# Editing a minibinder against homoserine kinase

A tryptophan on a helix of *Rhodococcus erythropolis* homoserine kinase marks the site, next to a strand available for backbone pairing. The binder is a 63-residue miniprotein. All structures and binding outcomes here are computed predictions, and none has been measured.

Target sequence: MTITLPIGLSVTARVPASSANLGPGFDTLGLALGLYDEIVVTTTDSGLQIRVEGEGAADVPWGPSHLVVRAIERGLEAAGVWASGLDVLCRNAIPHSRGLGSSASAAVGGLAAANGLARALDAEIGLTEEQLVQLSSEFEGHPDNASASVLGGAVVSWSCPPAVEGDEPIYSAAKLDVHPDIRAVALVPEERSSTAHTRGLLPELVPHQDASFNASRSALAVVALTARPDLLMAATEDRLHQAQRAPALPLTTRWIGILREAGIAATVSGAGPTVLALSTEPFPVELAEAARADGLRVLELDIADGVEVSTTTV

Starting binder: SLRMEYIFNAKGMDDDDIEEIVAEAEEFAEELAEEDEEGGEDREYEVKYRKDGDKLHVFITPV

Co-folded model of the target and the binder:
């Protein structure tokens, strides 16, 4: 039985960016970062309208803005509610196609906004965190970025085969409480770059010893992120994707080398080209200045809480 | 029927930059029409734009 939402309900979903893999944690580790998109959704009497405000021409979010609409619709359906019309405003601050999880944030933000509308009608209806993880991961086809944006902090995510053949995988995540001394800095390419189109291709097979190496470092990353940040340098080593992608990411690869030589645990953010640096010390001013001179934005980012939804006064 | 408006910082854009953005918007409008067709709607989208100071507004609206 579908419940009709009143006209004039308005919510704002504030959704964090995310970084996936964190080095060895390929397709499983995610980290929520304090850079946010906002999605304002208002119920109206008819129609479906979206307005997108954000970055400049080089970072046009055609697909992600449509994904927001699809996520809102899916979220309303899953919550058992219906709206006669919707006005949507997206305020995008997360750089698109930079390995900072902008599409996952669109999916999570849309689902969370729909959840917020349902709960504004009746606090006893809506979606659980497990449902938000599941549904957002279905849009993405994998759970790491989406789970980080839902839950906040760091996550360990995984998938299981569905109970019914042909259904979506079952996506799950466990939140890690990140050690309070850990700081994140993102080095984000500012210029348009044709190298952003040429991502490295991963081989079908890896040497067994490289698989074993990454298994150990992924386990170590959980310890380093939560209790032992002194281990971050070792815990962010990787033999499964970064070296293989390096020819497609020359600027990224060079800056990872520079930062790691300086003792800073740097990795490729997701598939790149952003560099994520984790440490317990302030980021050196001279390295920040050098990165900017090379055409990178330097963003000092909090480890974020998960998506938040608030009532927007109309 | 979905109506979209995109608002860009247009400072320093020349006519070739705008033409490229409009071409991208037209490709996306075709994708929207294809998706609507899969959902049983026979709908086309029109792309219009206007530059207003340092901002470029691009509209994708059903015809």
């Amino acid at each position: 039985m579908t419940i009709t939402l009143p006209i004039g309900l308005s919510v704002t979903a504030r959704v964090p960016a995310s970084s996936a893999n964190l080095g060895p944690g390929f397709d499983t580790l995610g980290l929520a970062l304090g850079l946010y998109d906002e999605i304002v959704v208002t119920t109206t009497d008819s129609g479906l309208q979206i307005r997108v405000e954000g970055e400049g021409a080089a970072d046009v979010p055609w697909g992600p803005s449509h994904l927001v609409v699809r996520a809102i619709e899916r979220g309303l359906e899953a919550a058992g509610v219906w709206a006669s019309g919707l006005d949507v405003l997206c305020r995008n601050a997360i750089p698109h196609s930079r390995g900072l999880g902008s599409s996952a944030s669109a999916a999570v933000g849309g689902l969370a906004a729909a959840n917020g509308l349902a709960r504004a009608l009746d606090a006893e209806i809506g979606l659980t965190e497990e449902q938000l993880v599941q549904l957002s991961s279905e849009f993405e086809g994998h759970p790491d970025n989406a789970s980080a944006s839902v839950l906040g902090g760091a996550v360990v995510s995984w998938s299981c085969p569905p109970a019914v053949e042909g259904d979506e995988p079952i996506y799950s995540a466990a939140k890690l409480d990140v050690h309070p001394d850990i700081r994140a800095v993102a080095l984000v390419p500012e210029e348009r770059s044709s190298t952003a189109h040429t991502r490295g291709l991963l081989p079908e097979l890896v040497p067994h010893q490289d698989a074993s190496f990454n298994a150990s470092r992924s386990a170590l990353a959980v310890v380093a992120l939560t209790a032992r940040p002194d281990l971050l340098m070792a815990a962010t080593e990787d033999r499964l994707h970064q070296a293989q992608r390096a020819p497609a990411l020359p600027l990224t690869t060079r800056w990872i080398g520079i930062l790691r030589e300086a003792g800073i645990a740097a990795t490729v953010s997701g598939a790149g080209p952003t560099v994520l640096a984790l440490s317990t010390e302030p980021f050196p001013v001279e390295l920040a200045e050098a990165a900017r001179a090379d055409g990178l934005r330097v963003l000092e980012l909090d480890i974020a809480d998960g998506v938040e939804v608030s009532t927007t006064t109309v | 029927s979905l109506r979209m408006e995109y608002i860009f910082n247009a400072k320093g854009m020349d006519d070739d930059d705008i033409e490229e953005i409009v071409a991208e918007a037209e490709e996306f409008a075709e994708e929207l029409a294809e998706e609507d067709e899969e959902g049983g709607e026979d709908r086309e989208y029109e792309v219009k734009y206007r530059k207003d100071g340092d901002k470029l507004h691009v509209f994708i609206t059903p015809v």

In the starting model, the binder's first strand pairs with target Leu48, Ile50 and Val52, while its first helix lies over that tryptophan, Trp62. Each candidate is one edit to the baseline, the best design so far.

1. L32H changes a binder helix leucine that rests against target His66. With the edit in place, the binder is predicted to bind about as before, and the baseline stands. Histidine keeps the contact, which suggests that it does not specifically need leucine.

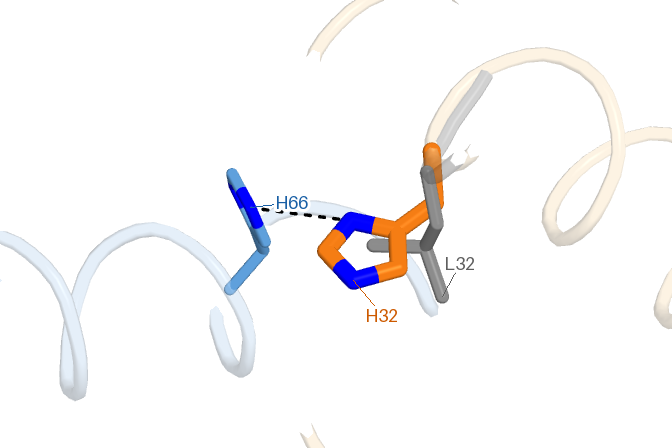
L32H beside target His66, with the old side chain gray, the new one orange and target residues blue. Each close-up shows one of several predicted models, with close polar atoms joined by dashes; the text follows the consensus of the predictions, so the two can differ.

2. E5Q removes the charge from binder Glu5, which lies against target Arg51 and pairs by backbone with Ile50 and Val52. The candidate roughly matches the baseline in predicted binding and is set aside. Glutamine keeps these contacts, and binder Ile7 adds a backbone hydrogen bond to target Gly54. The negative charge appears dispensable.

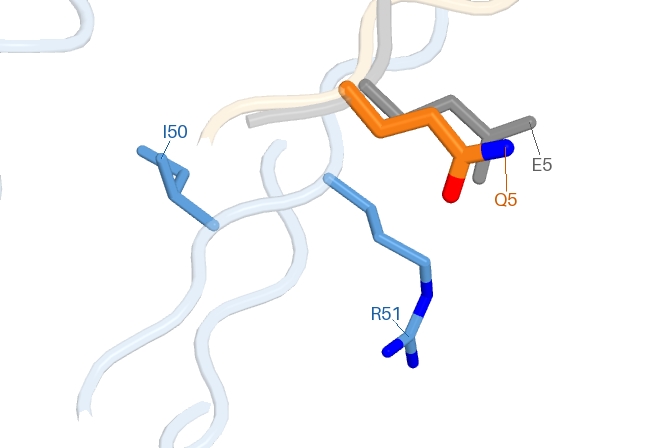
E5Q with target Ile50 and Arg51.

3. M4V shortens a binder strand residue that touches target Ile50. The computed outcome is essentially no change, so methionine stays. Valine still reaches Ile50, while binder Tyr6 picks up target Pro61 and binder Glu35 picks up target His66. A smaller hydrophobic side chain seems sufficient.

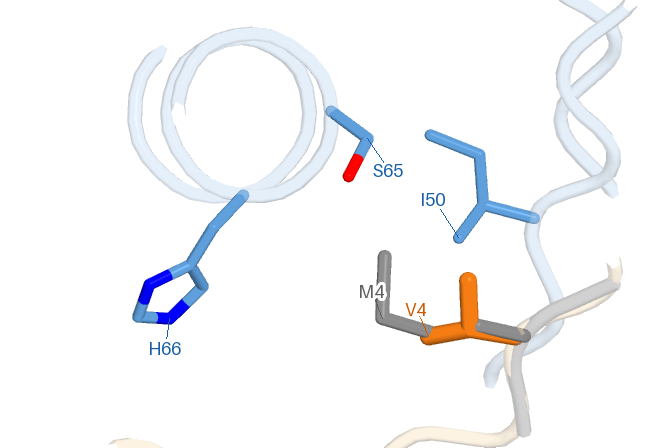
M4V with target Ile50, Ser65 and His66.

4. F28R replaces a ring on the binder helix that covers target Trp62, Gly63 and His66. The binder ends up binding worse in the prediction, and the edit is dropped. Arginine retains only His66. A flexible, charged chain is probably a poor substitute for a flat, nonpolar face beside the tryptophan.

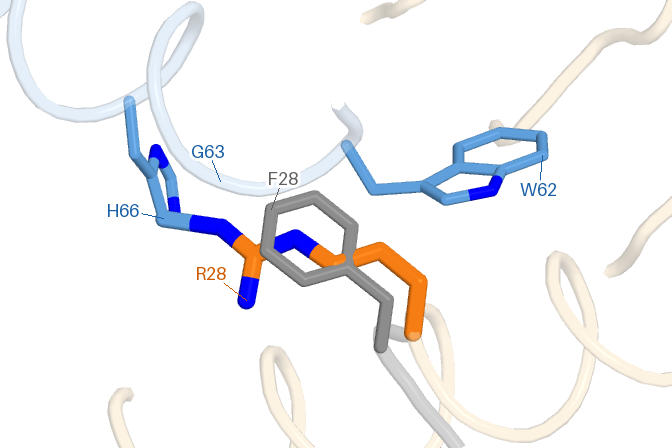
F28R with target Trp62, Gly63 and His66.

5. F8L changes a binder strand residue touching target Val60 and Trp62. The candidate is predicted to bind about as strongly as the baseline and is not kept. Leucine meets target Pro61 and Trp62, and the binder slides along the target strand, so that its Glu5 pairs with Leu48. The new contacts may offset those lost.

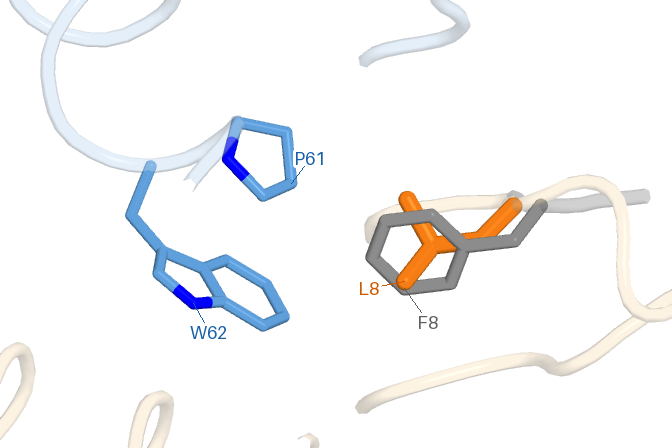
F8L with target Pro61 and Trp62, the old binder overlaid on the new pose.

6. A25W puts a bulky ring on the binder helix where alanine sits against target Trp62. With this edit, predicted binding is far weaker, and alanine stays. The model cannot place the candidate reliably, so there are no new contacts to read. Most likely the helix lies too close to Trp62 to fit so large a side chain.

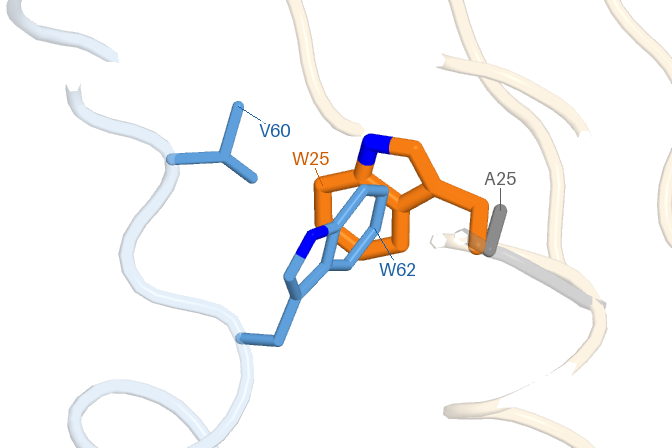
A25W overlaid on the earlier design's pose, with target Val60 and Trp62.

7. R3T edits binder Arg3, whose backbone hydrogen-bonds to target Leu48 and Ile50. The candidate is predicted to underperform the baseline and is dropped. Threonine only grazes Leu48, and the backbone pairing at this position is gone. Threonine usually suits strands, so the contacts leave open why the pairing fails.

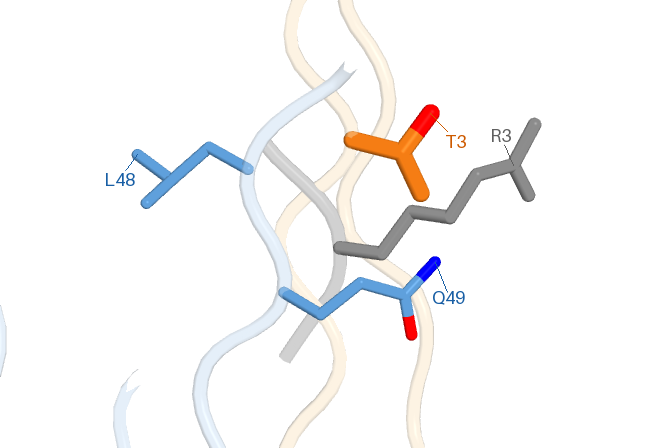
R3T with target Leu48 and Gln49.

8. S1L enlarges the binder's first residue, a serine that hardly reaches target Leu48. The modelled result is no clear change in binding, and serine stays. Leucine finds target Gly85 and Leu86, but the pose slides and binder Arg3 and Met4 let go of target Ile50. Gains and losses plausibly cancel.

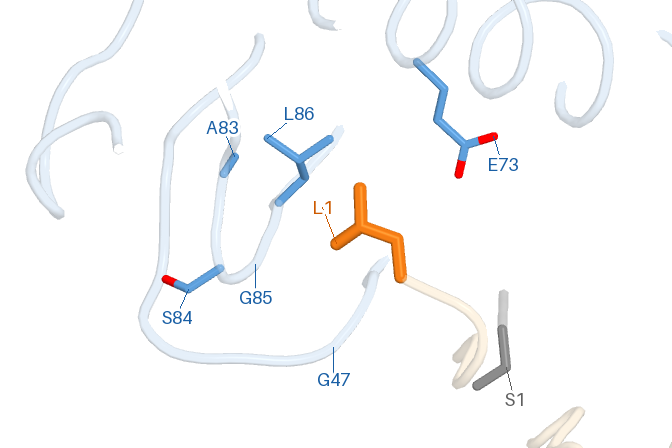
S1L with target residues including Gly47, Gly85 and Leu86, the old binder overlaid on the new pose.

9. R3Y places an aromatic residue at binder Arg3, the backbone partner of target Leu48 and Ile50. Predicted binding ends up worse, so arginine remains. Tyrosine leans on target Gln49 and keeps the bond to Ile50, but loses the one to Leu48. Both replacements here give up that bond, which may explain their shared decline.

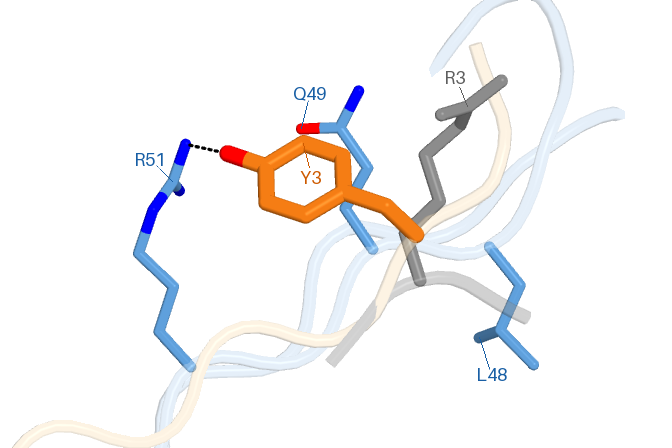
R3Y with target Leu48, Gln49 and Arg51.

10. I21L moves the branch point of a binder helix side chain touching target Ala57 and Trp62. The candidate is predicted to bind more strongly and becomes the baseline. Leucine contacts only Ala57 in this model, and binder Phe28 leaves target His66, so the contacts do not explain the gain. Leucine's greater preference for helices may contribute.

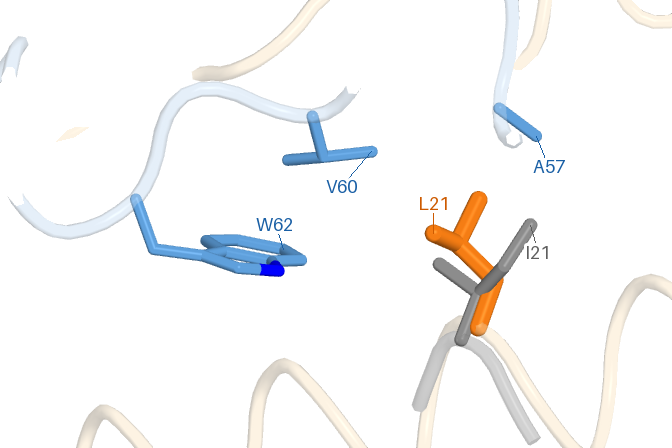
I21L with target Ala57, Val60 and Trp62.

11. Y6V removes the ring of binder Tyr6, which sits among target Val52, Val60, Trp62 and Ser65 and hydrogen-bonds to that serine. With valine installed, modelled binding is about as before, and the edit is not carried forward. Valine touches target Val52, Pro61 and Trp62, and binder Met4 also reaches Trp62. The bond to Ser65 appears to bring little net benefit.

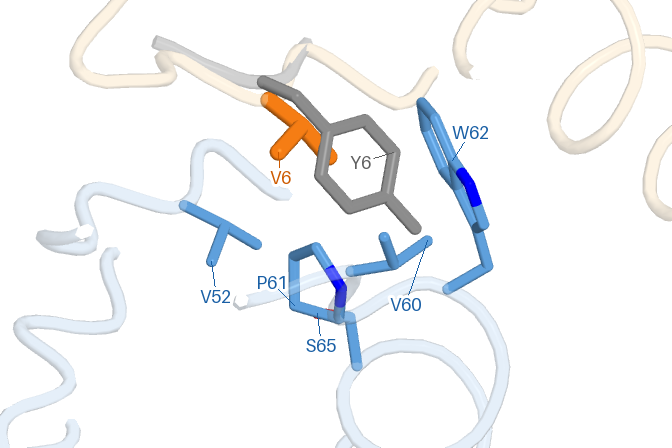
Y6V with target Val52, Val60, Pro61, Trp62 and Ser65.

12. E5R reverses the charge of binder Glu5, which lies against target Arg51 and pairs with Ile50 and Val52. The candidate falls short of the baseline in predicted binding and is dropped. The strand slips, leaving the new arginine paired with target Leu48 and Ile50 and resting on Gln49. Since neutral glutamine is tolerated, repulsion from Arg51 is a likely cause.

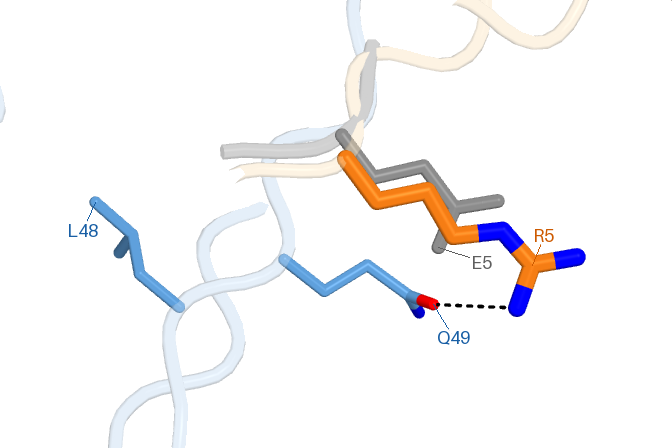
E5R with target Leu48 and Gln49, the old binder overlaid on the new pose.

13. E24Q neutralizes a binder helix glutamate that both touches and hydrogen-bonds to target Trp62. The predicted outcome is a decline, so glutamate stays. The pose shifts, and glutamine merely brushes target Asp59 and Trp62. A carboxylate is probably a better acceptor than an amide for the tryptophan's ring NH.

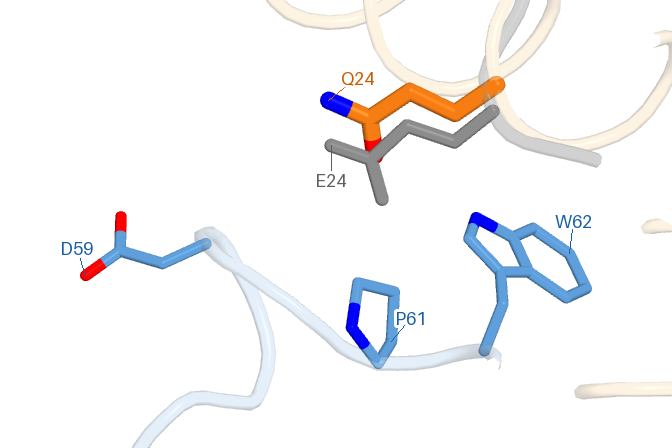
E24Q with target Asp59, Pro61 and Trp62, the old binder overlaid on the new pose.

14. Y6F takes the hydroxyl off binder Tyr6, which hydrogen-bonds to target Ser65 and also touches Val52, Val60 and Trp62. The binder ends up with far better predicted binding, and this candidate becomes the baseline. Phenylalanine keeps the same neighbours without the hydrogen bond. Binder Ile7 now pairs with target Gly54, binder Phe8 meets target Gly56, and binder Val58 meets target Trp62. Burying the hydroxyl in this largely nonpolar pocket may cost more than its bond repays. Valine also sheds the hydroxyl but sacrifices the ring, which could explain why it only breaks even.

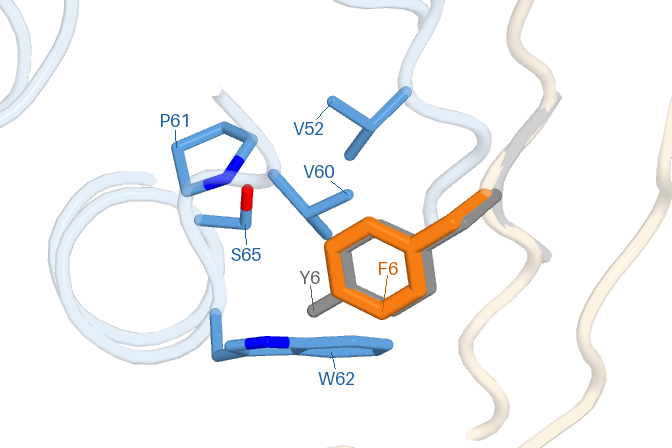
Y6F with target Val52, Val60, Pro61, Trp62 and Ser65.

15. L21A trims binder Leu21, which in the current baseline touches both target Ala57 and Trp62. The candidate is predicted to bind far less strongly and is dropped. Alanine scarcely reaches target Pro61 and Trp62, the pose moves, and binder Leu2 loses target Leu48 and Val69. Alanine also favors helices, so this position seems to need nonpolar bulk as well.

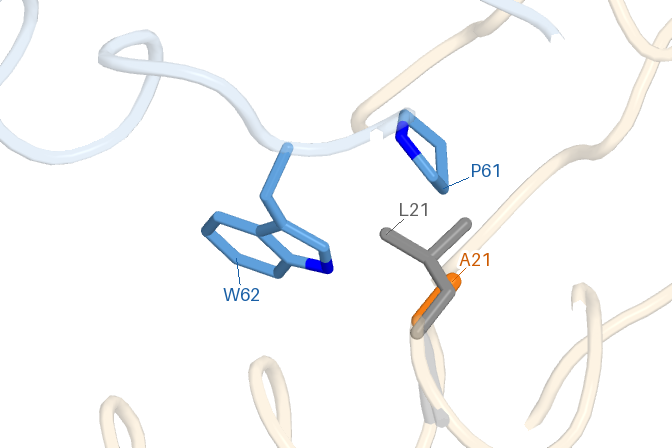
L21A with target Pro61 and Trp62, the old binder overlaid on the new pose.

The best design is candidate 14, which carries I21L and Y6F. It is predicted to bind far better than the starting binder, and its interface is modelled with confidence.

Final binder: SLRMEFIFNAKGMDDDDIEELVAEAEEFAEELAEEDEEGGEDREYEVKYRKDGDKLHVFITPV

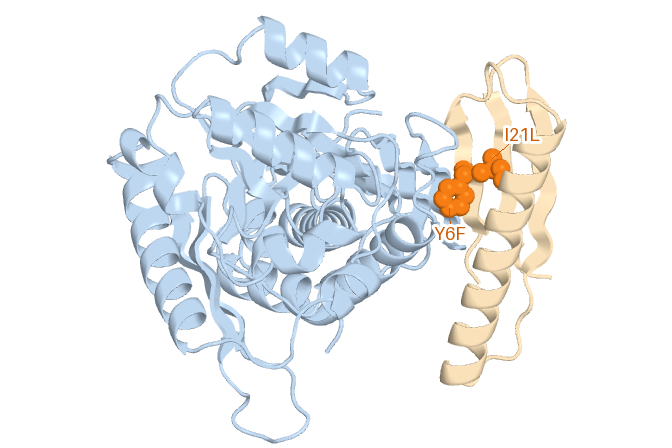
The final complex, with the target pale blue, the binder pale orange and the I21L and Y6F side chains as orange spheres.

The predictions favor a binder that pairs with the target strand and surrounds target Trp62. Binder Arg3, Glu5 and Ile7 supply the backbone pairing, from target Leu48 to Gly54. Position 3 does better with arginine than with threonine or tyrosine. Position 5, beside target Arg51, accepts glutamate or glutamine but disfavors arginine.

Around the tryptophan, the models favor a binder with phenylalanine at position 6, leucine at 21, a hydrogen-bonding carboxylate at 24, a small side chain at 25 and a nonpolar ring at 28. Binder positions 1, 4, 8 and 32 each tolerate the one replacement tried, without predicted gain. On the binder helix, the predictions argue against shrinking position 21, neutralizing 24, crowding 25 or trading the ring at 28 for a charged chain.